# Designing a minibinder against the AbiEi antitoxin

A tryptophan, with its broad indole ring and hydrogen-bonding NH, is the most distinctive residue of this site. The target is the bacterial transcriptional regulator AbiEi, the antitoxin of a type IV toxin–antitoxin system, and the sequence used may cover only one domain.

Target sequence: MRQLLHSLYALASAERYLFTPEDLRGLLPELSDGAFKTLLSRADRSGLLRRVCRGLYVFEPAAPRDGLLLFHAAARLRANHFNYISLETALSDAGAISQVPISWLTVMSSARSSRIDCGRWGTLEFVHTRQQPADVAEHLQYDARCRLWRATTQLALRDMRATRRSMDLVAPDRMDGSSTDEPV

Starting binder, a helical design of 68 residues: SKLERIRKRIKKFAAILESQWGFDLEGLIDDREKLIKTLKEKKKEANEEVKKFIEKFIELLEEEKKEE

Backbone model:
Amino acid sequence: MRQLLHSLYALASAERYLFTPEDLRGLLPELSDGAFKTLLSRADRSGLLRRVCRGLYVFEPAAPRDGLLLFHAAARLRANHFNYISLETALSDAGAISQVPISWLTVMSSARSSRIDCGRWGTLEFVHTRQQPADVAEHLQYDARCRLWRATTQLALRDMRATRRSMDLVAPDRMDGSSTDEPV
Amino acid sequence: SKLERIRKRIKKFAAILESQWGFDLEGLIDDREKLIKTLKEKKKEANEEVKKFIEKFIELLEEEKKEE
């Protein structure tokens, strides 16, 4: 425990505060698999290295507390796949949804669809897309604060229709994709 | 202008190629002919998804050349 936390205090920052078990394993190469799992369980109970979801931990002392943890988690969990913020999240951020959504992040992903319960941070939903990056590139803007590509309102509405999402909350004057093409 | 729109798309394609597939394009963005040559070489080793993206990127670079 003390060795792990010492390494994390030296390593972690606002730019790197989410860790996979593989990241953490690399800091403790001499532990057996059983001892490592026990250490992670104990670290979670300590409140310093909390489990966000399966496969991801937050080092709380370094967390920036900017409300973007789910976005950063999505980017980290699927770093090897094509992903972009879309659907209800992109529409809400663009002001095209008339109600404020609960803590629920929607991300289109080249990997399979999944809903991940992230506890106090909310729900992370990946929705599969077969769209190729080149076909949607002009409708994407990189959001450096979220560390993810973000769909324009036009692409987000197309994705809503393609995945058969409810359109009931979309503002009537925004149904055709008219808006800014830049995320907020 | 049409040329400015093409150049914005070129920068976006470059950013996706770097961020999504780990390409290093430093020093190539300012040399279109060298970039096209490098992309053609990288395409030979790429999987189908990356090949399709590279092909569209080359098309966009060729369009830039025609608009100059």

The tryptophan is the target's W149, which lies on a strand. All structures here are computed, and every effect on binding is judged from those models rather than measured. Mutations are always in the binder. Each variant is built on the current lead and compared with it, beginning with the starting design, which the modelling cannot place reliably on the target.

## 1. K56W

K56 is in the binder's third helix and has no contacts that can be assigned. The short version for K56W: likely no change in binding. The variant is also placed unreliably, so a large aromatic ring here seems insufficient to anchor it. The starting design remains the lead.

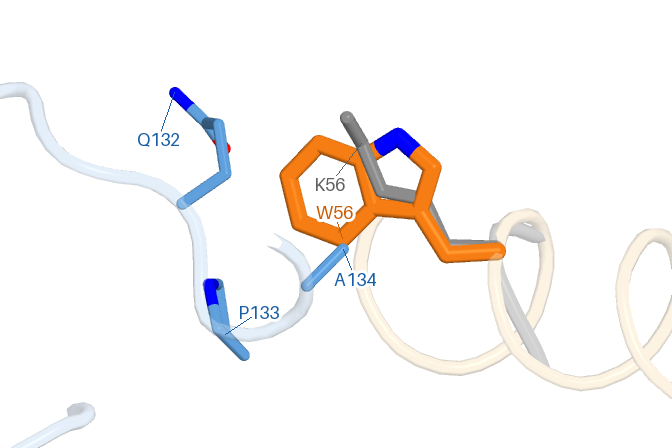
K56W near target Q132, P133 and A134, with the old binder laid onto the new pose; close-ups show the old side chain in gray, the new one in orange and target residues in blue. Here and below, any dashes link polar atoms that lie close in one sampled model; the text counts only contacts that most of the models share.

## 2. K12Y

K12, in the first helix, likewise has no known partner. All told, the K12Y variant is predicted to bind more weakly, and it is dropped. Tyrosine replaces a flexible, charged chain with a neutral ring, but without a trustworthy model of the complex, no contact explains the result.

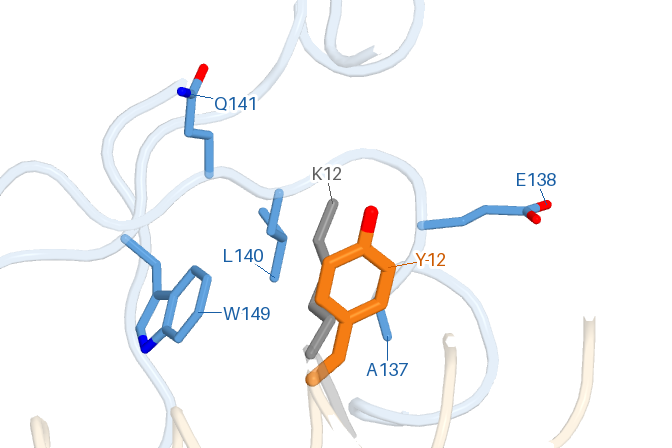
K12Y with target A137, E138, L140 and W149.

## 3. K12L

The same unplaced lysine now becomes leucine. For K12L, the direction of predicted binding is downward, so K12 stays. The binding position remains uncertain. Since both an aromatic and an aliphatic replacement do worse, lysine's charge or flexible reach may be useful here.

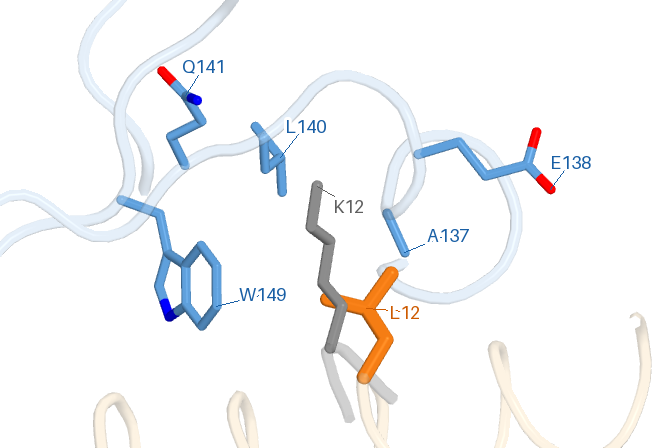
K12L with target A137, E138, L140 and W149.

## 4. E49R

E49 is a third-helix glutamate with no assignable contacts in the starting design. If we introduce E49R, we can expect looser binding, and the mutation is set aside. The charge reversal may be unwelcome, though the complex is too uncertain to show why.

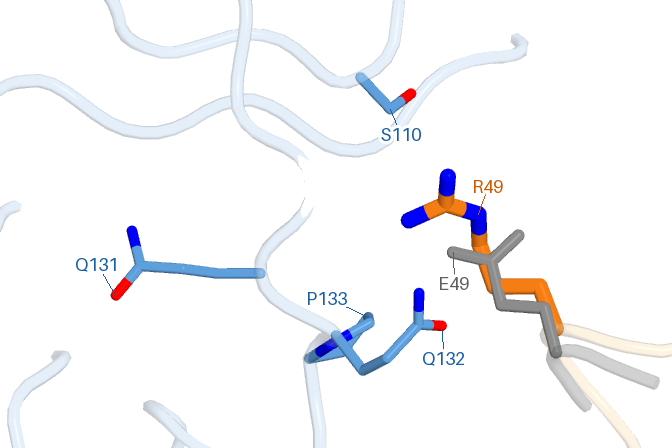
E49R with target S110, Q132 and P133.

## 5. I16V

I16 lies one turn beyond K12, and its partners are also unknown. Our note on I16V: it seems to hurt predicted binding, and it is not kept. No dependable placement emerges. Valine is one carbon shorter than isoleucine, so it may offer too little nonpolar surface.

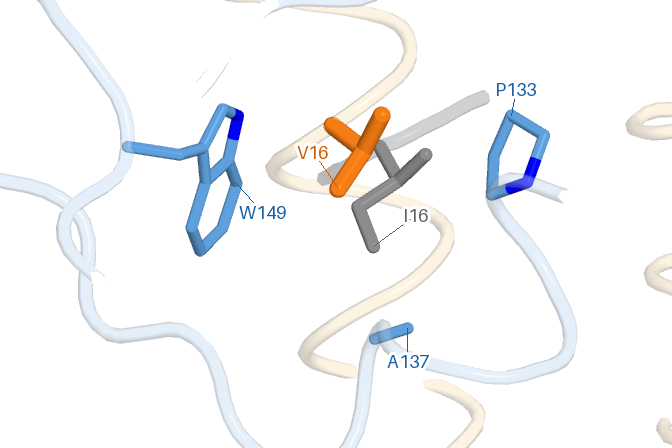
I16V with target P133, A137 and W149.

## 6. I16F

This variant enlarges the same isoleucine, still without a defined partner, to phenylalanine. Once I16F is made, the predicted interaction is about the same as in the current lead, so I16 stays. The placement is still unreliable. Taken with valine, this tentatively suggests that the position tolerates added bulk better than lost bulk.

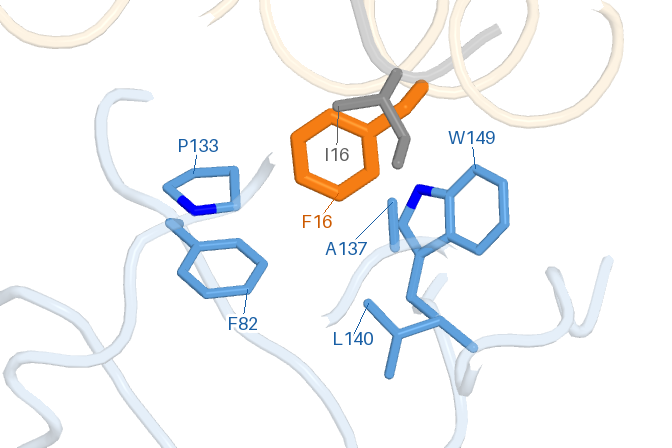
I16F with target F82, P133, A137 and W149.

## 7. F13L

F13 is a first-helix aromatic residue with no established contacts. The short version for F13L: likely better binding. The binder now takes a well-defined position, with L13 resting against A134 in a target helix. Leucine keeps the hydrophobic character and may fit beside that small alanine more easily than a rigid ring does. The F13L variant becomes the current lead.

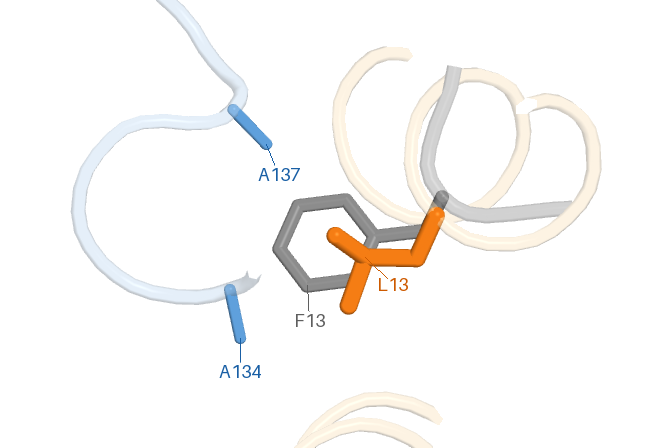
F13L with target A134 and A137.

## 8. S19T and F53L

In the first helix, S19 touches target Y142 and hydrogen-bonds to W149. In the third, F53 lies against target P133 and A134. All told, the S19T/F53L variant is predicted to bind much more strongly, and both mutations carry forward.

T19 retains serine's contacts, while L53 touches only P133. Binder I16 moves from target A137 to F82 and P133, and binder W21 gains contact with target H81. Threonine adds a methyl group near two aromatic rings, and the smaller leucine may let the helices settle differently. Either could contribute, and neither is tested alone.

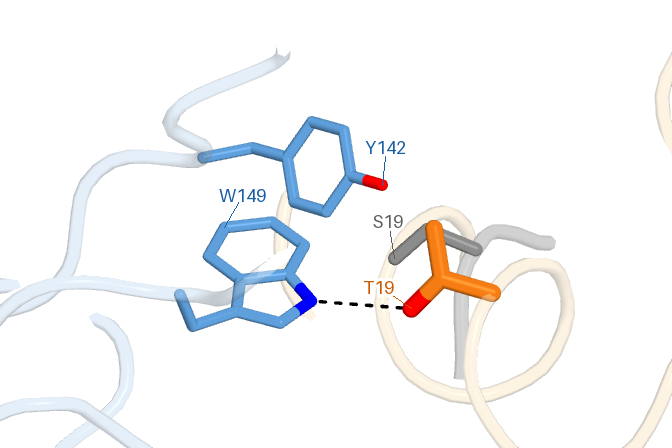
S19T with target Y142 and W149.

## 9. E49D and L53Q

In the current lead, E49 hydrogen-bonds to the backbone of target F82 and to S110, both in loops, while L53 rests on target P133. For E49D with L53Q, the direction of predicted binding is steeply downward, and the pair is discarded.

D49 loses those hydrogen bonds and only grazes target Q132. Q53 hydrogen-bonds to Q132 and lies against it and P133. Binder W21 loses its packing with target H81 and F82, although binder I16 gains A137 and binder Q20 gains F82. Aspartate may be too short, or glutamine too polar beside the proline; the pair does not separate these effects.

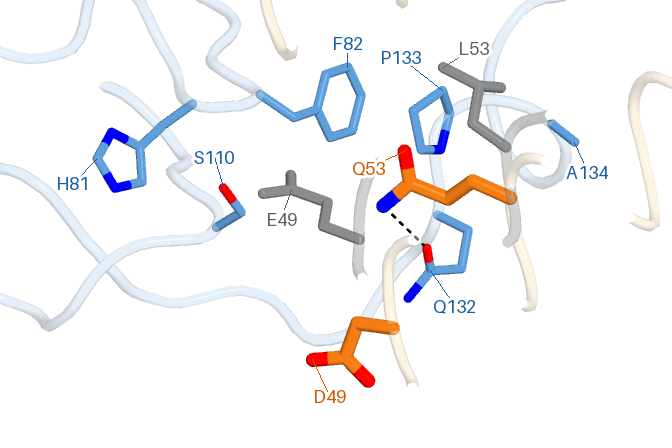
E49D and L53Q with target F82, S110, Q132 and P133.

## 10. K43R

K43, in the second helix, has no consistent contact with the target. If we introduce K43R, we can expect steady binding. Arginine finds no lasting partner either, and preserving the charge away from the interface probably changes little. The lead keeps K43.

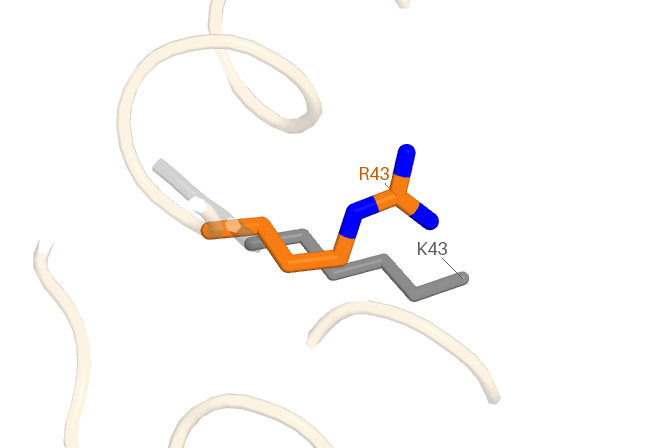
K43R, with no target residue near enough to be drawn.

## 11. E49K

Here only E49 changes, the residue that hydrogen-bonds to the target's F82 backbone and S110. Our note on E49K: it seems to hurt predicted binding, so E49 stays. K49 loses those bonds and merely brushes S110. Glutamate's carboxylate can accept hydrogen bonds, whereas lysine's side chain only donates them. A need for an acceptor with enough reach would also fit the arginine and aspartate results.

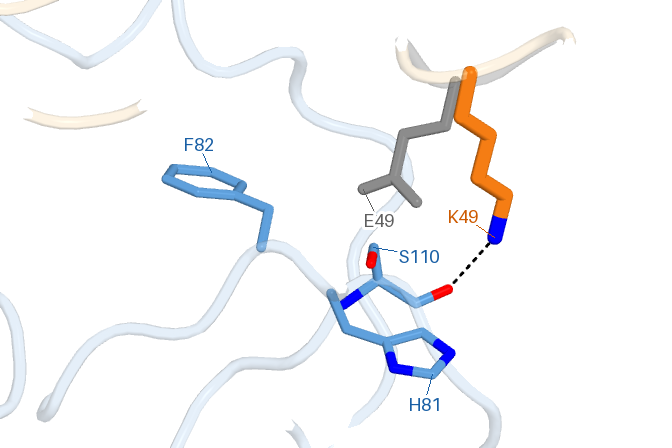
E49K with target H81, F82 and S110.

## 12. R9S and A15T

Both positions are in the first helix. R9 hydrogen-bonds to the backbone of target A134, and A15 sits against target W149. Once R9S and A15T are made, the predicted interaction is severely undermined, and neither is kept.

The binder can no longer be placed reliably. Serine may be too short to replace arginine's bond, while threonine, which is branched and less suited to helices than alanine, may crowd the tryptophan. Either mutation or both could be responsible.

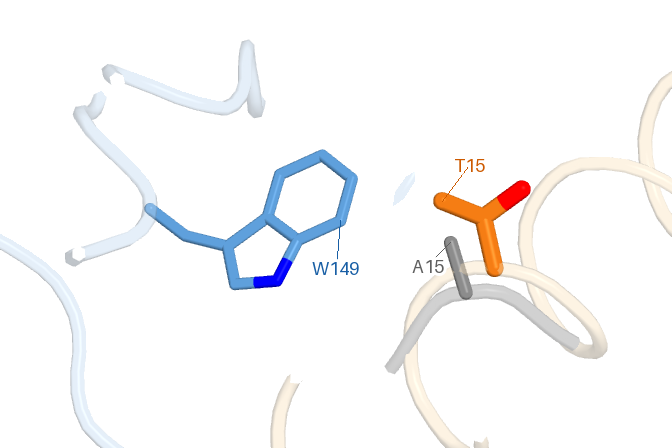
A15T with target W149.

## 13. F57L

F57 is in the third helix and makes no persistent target contact. The short version for F57L: likely better binding. L57 does not engage the target either, but binder R5 gains a salt bridge with target E138. The effect is presumably indirect, perhaps through altered packing between the binder's helices. F57L joins the current lead.

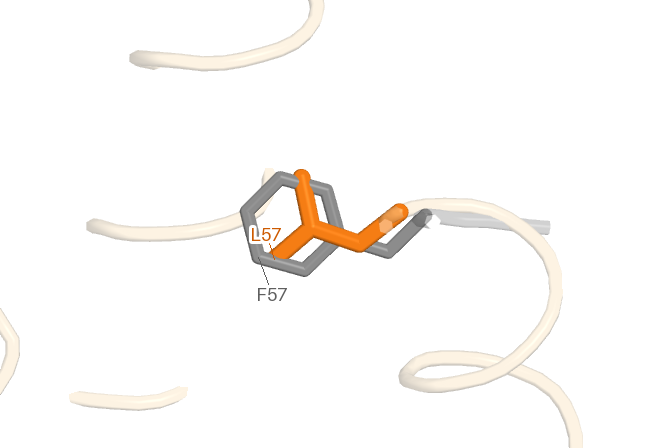
F57L, with no target residue near enough to be drawn.

## 14. Q20S

Q20, late in the first helix, makes a main-chain hydrogen bond with the backbone of target N80 and also bonds to the backbone of H81. All told, the Q20S variant is predicted to bind about as well as the lead, which keeps Q20.

S20 preserves these bonds, so glutamine's length seems unnecessary. The R5 salt bridge disappears, as does the packing of binder R9 against target E138 and binder L13 against target P133. That salt bridge therefore looks dispensable and may not explain the gain from F57L.

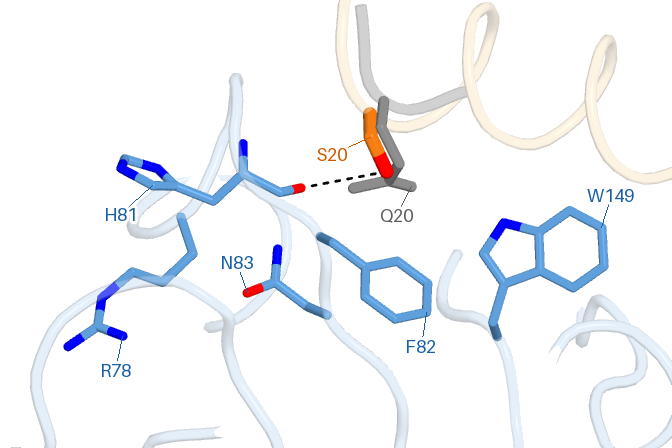
Q20S with target H81, F82, N83 and W149.

## 15. E49D and L53A

E49 again starts out bonded to the target's F82 backbone and S110, with L53 against P133. For E49D with L53A, the direction of predicted binding is downward, and the lead is unchanged.

D49 holds S110 but loses F82, and A53 scarcely reaches P133. Binder R9 loses its bond to target A134, and binder Q20 and W21 lose theirs to target N80. New backbone bonds, from binder W21 to target H81 and binder N47 to target N80, apparently do not compensate, nor does contact between binder I16 and target A137. Shortening both side chains may shift the binder, though neither mutation can be singled out.

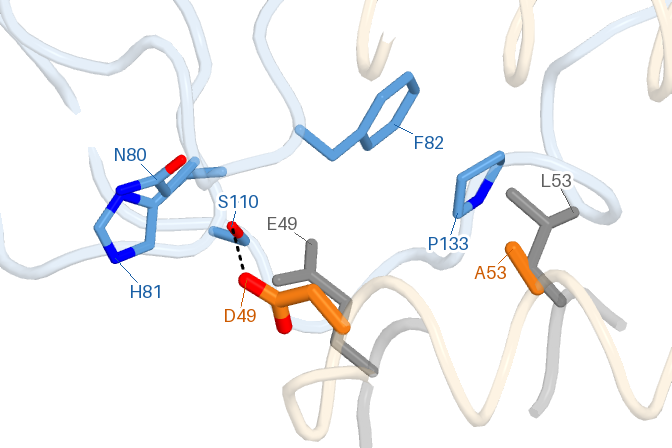
E49D and L53A with target N80, F82, S110 and P133.

## 16. L53I

L53, the third helix's contact with target P133, now changes alone. If we introduce L53I, we can expect steady binding, so leucine stays. I53 still meets P133, while binder I16 loses contact with that proline and binder R5 gains packing against target E138. The proline seems to accept either branching pattern.

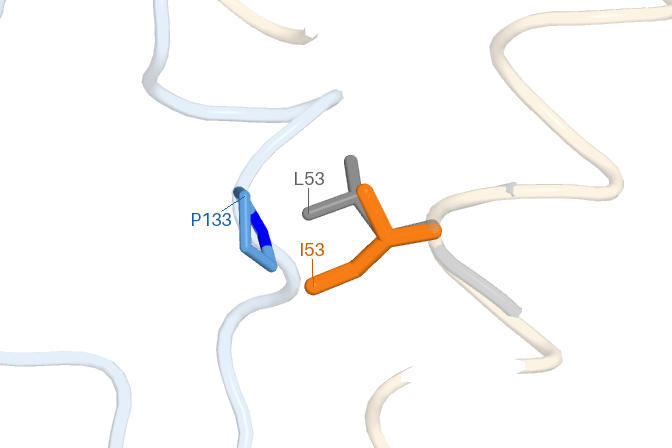
L53I with target P133.

## 17. L53V

The leucine against target P133 is shortened to valine. Our note on L53V: it seems not to matter for predicted binding, and it is not adopted. V53 still reaches the proline, which suggests that a modest branched hydrophobic side chain is enough.

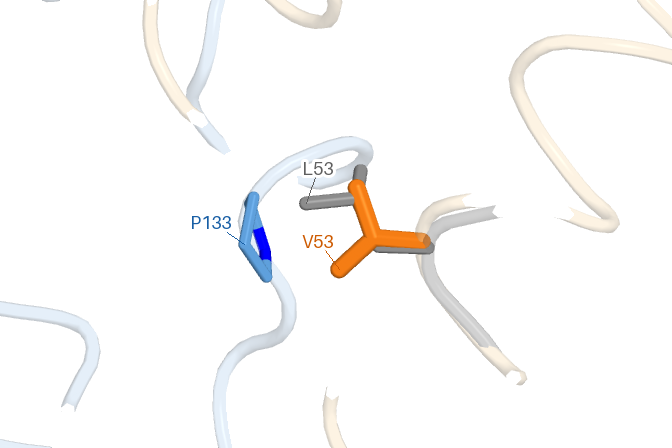
L53V with target P133.

## The resulting design

The best design carries F13L, S19T, F53L and F57L. It is predicted to bind far better than the starting design, and its interface is modelled with confidence.

Final sequence: SKLERIRKRIKKLAAILETQWGFDLEGLIDDREKLIKTLKEKKKEANEEVKKLIEKLIELLEEEKKEE

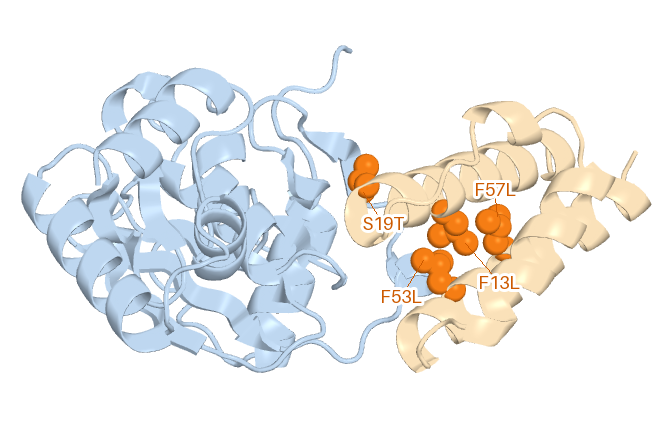
The whole final complex, with the target in pale blue, the binder in pale orange and the side chains that differ from the start as orange spheres.

## What this target wants from a binder

The predictions favor a first helix that runs from the target's P133–E138 stretch, across W149, to the N80–F82 loop. L13 covers target P133 and A134, and I16 meets F82, P133 and W149, so both call for nonpolar side chains of about this size. A small A15 and a hydroxyl-bearing T19 also meet W149, with T19 touching Y142 as well.

Long, basic side chains suit the early part of this helix. R9 bonds to the target's A134 backbone, and K12 bonds to the backbones of A137 and L140 while lying against W149. The R5 salt bridge appears optional. At the far end, Q20 and W21 hold the target loop through backbone hydrogen bonds and tryptophan packing, and serine serves about equally well at position 20.

In the third helix, the predictions favor glutamate at 49 to reach the target's F82 backbone and S110, and leucine, isoleucine or valine at 53 against P133. K56 adds contact with target A134. Position 57 does better with leucine than phenylalanine, despite making no lasting target contact.

The mutations to avoid are a positive charge at 49 and, on less certain models, tyrosine or leucine at 12 and valine at 16. The predictions also disfavor R9S with A15T, and E49D with either L53Q or L53A, though these are tested only as pairs.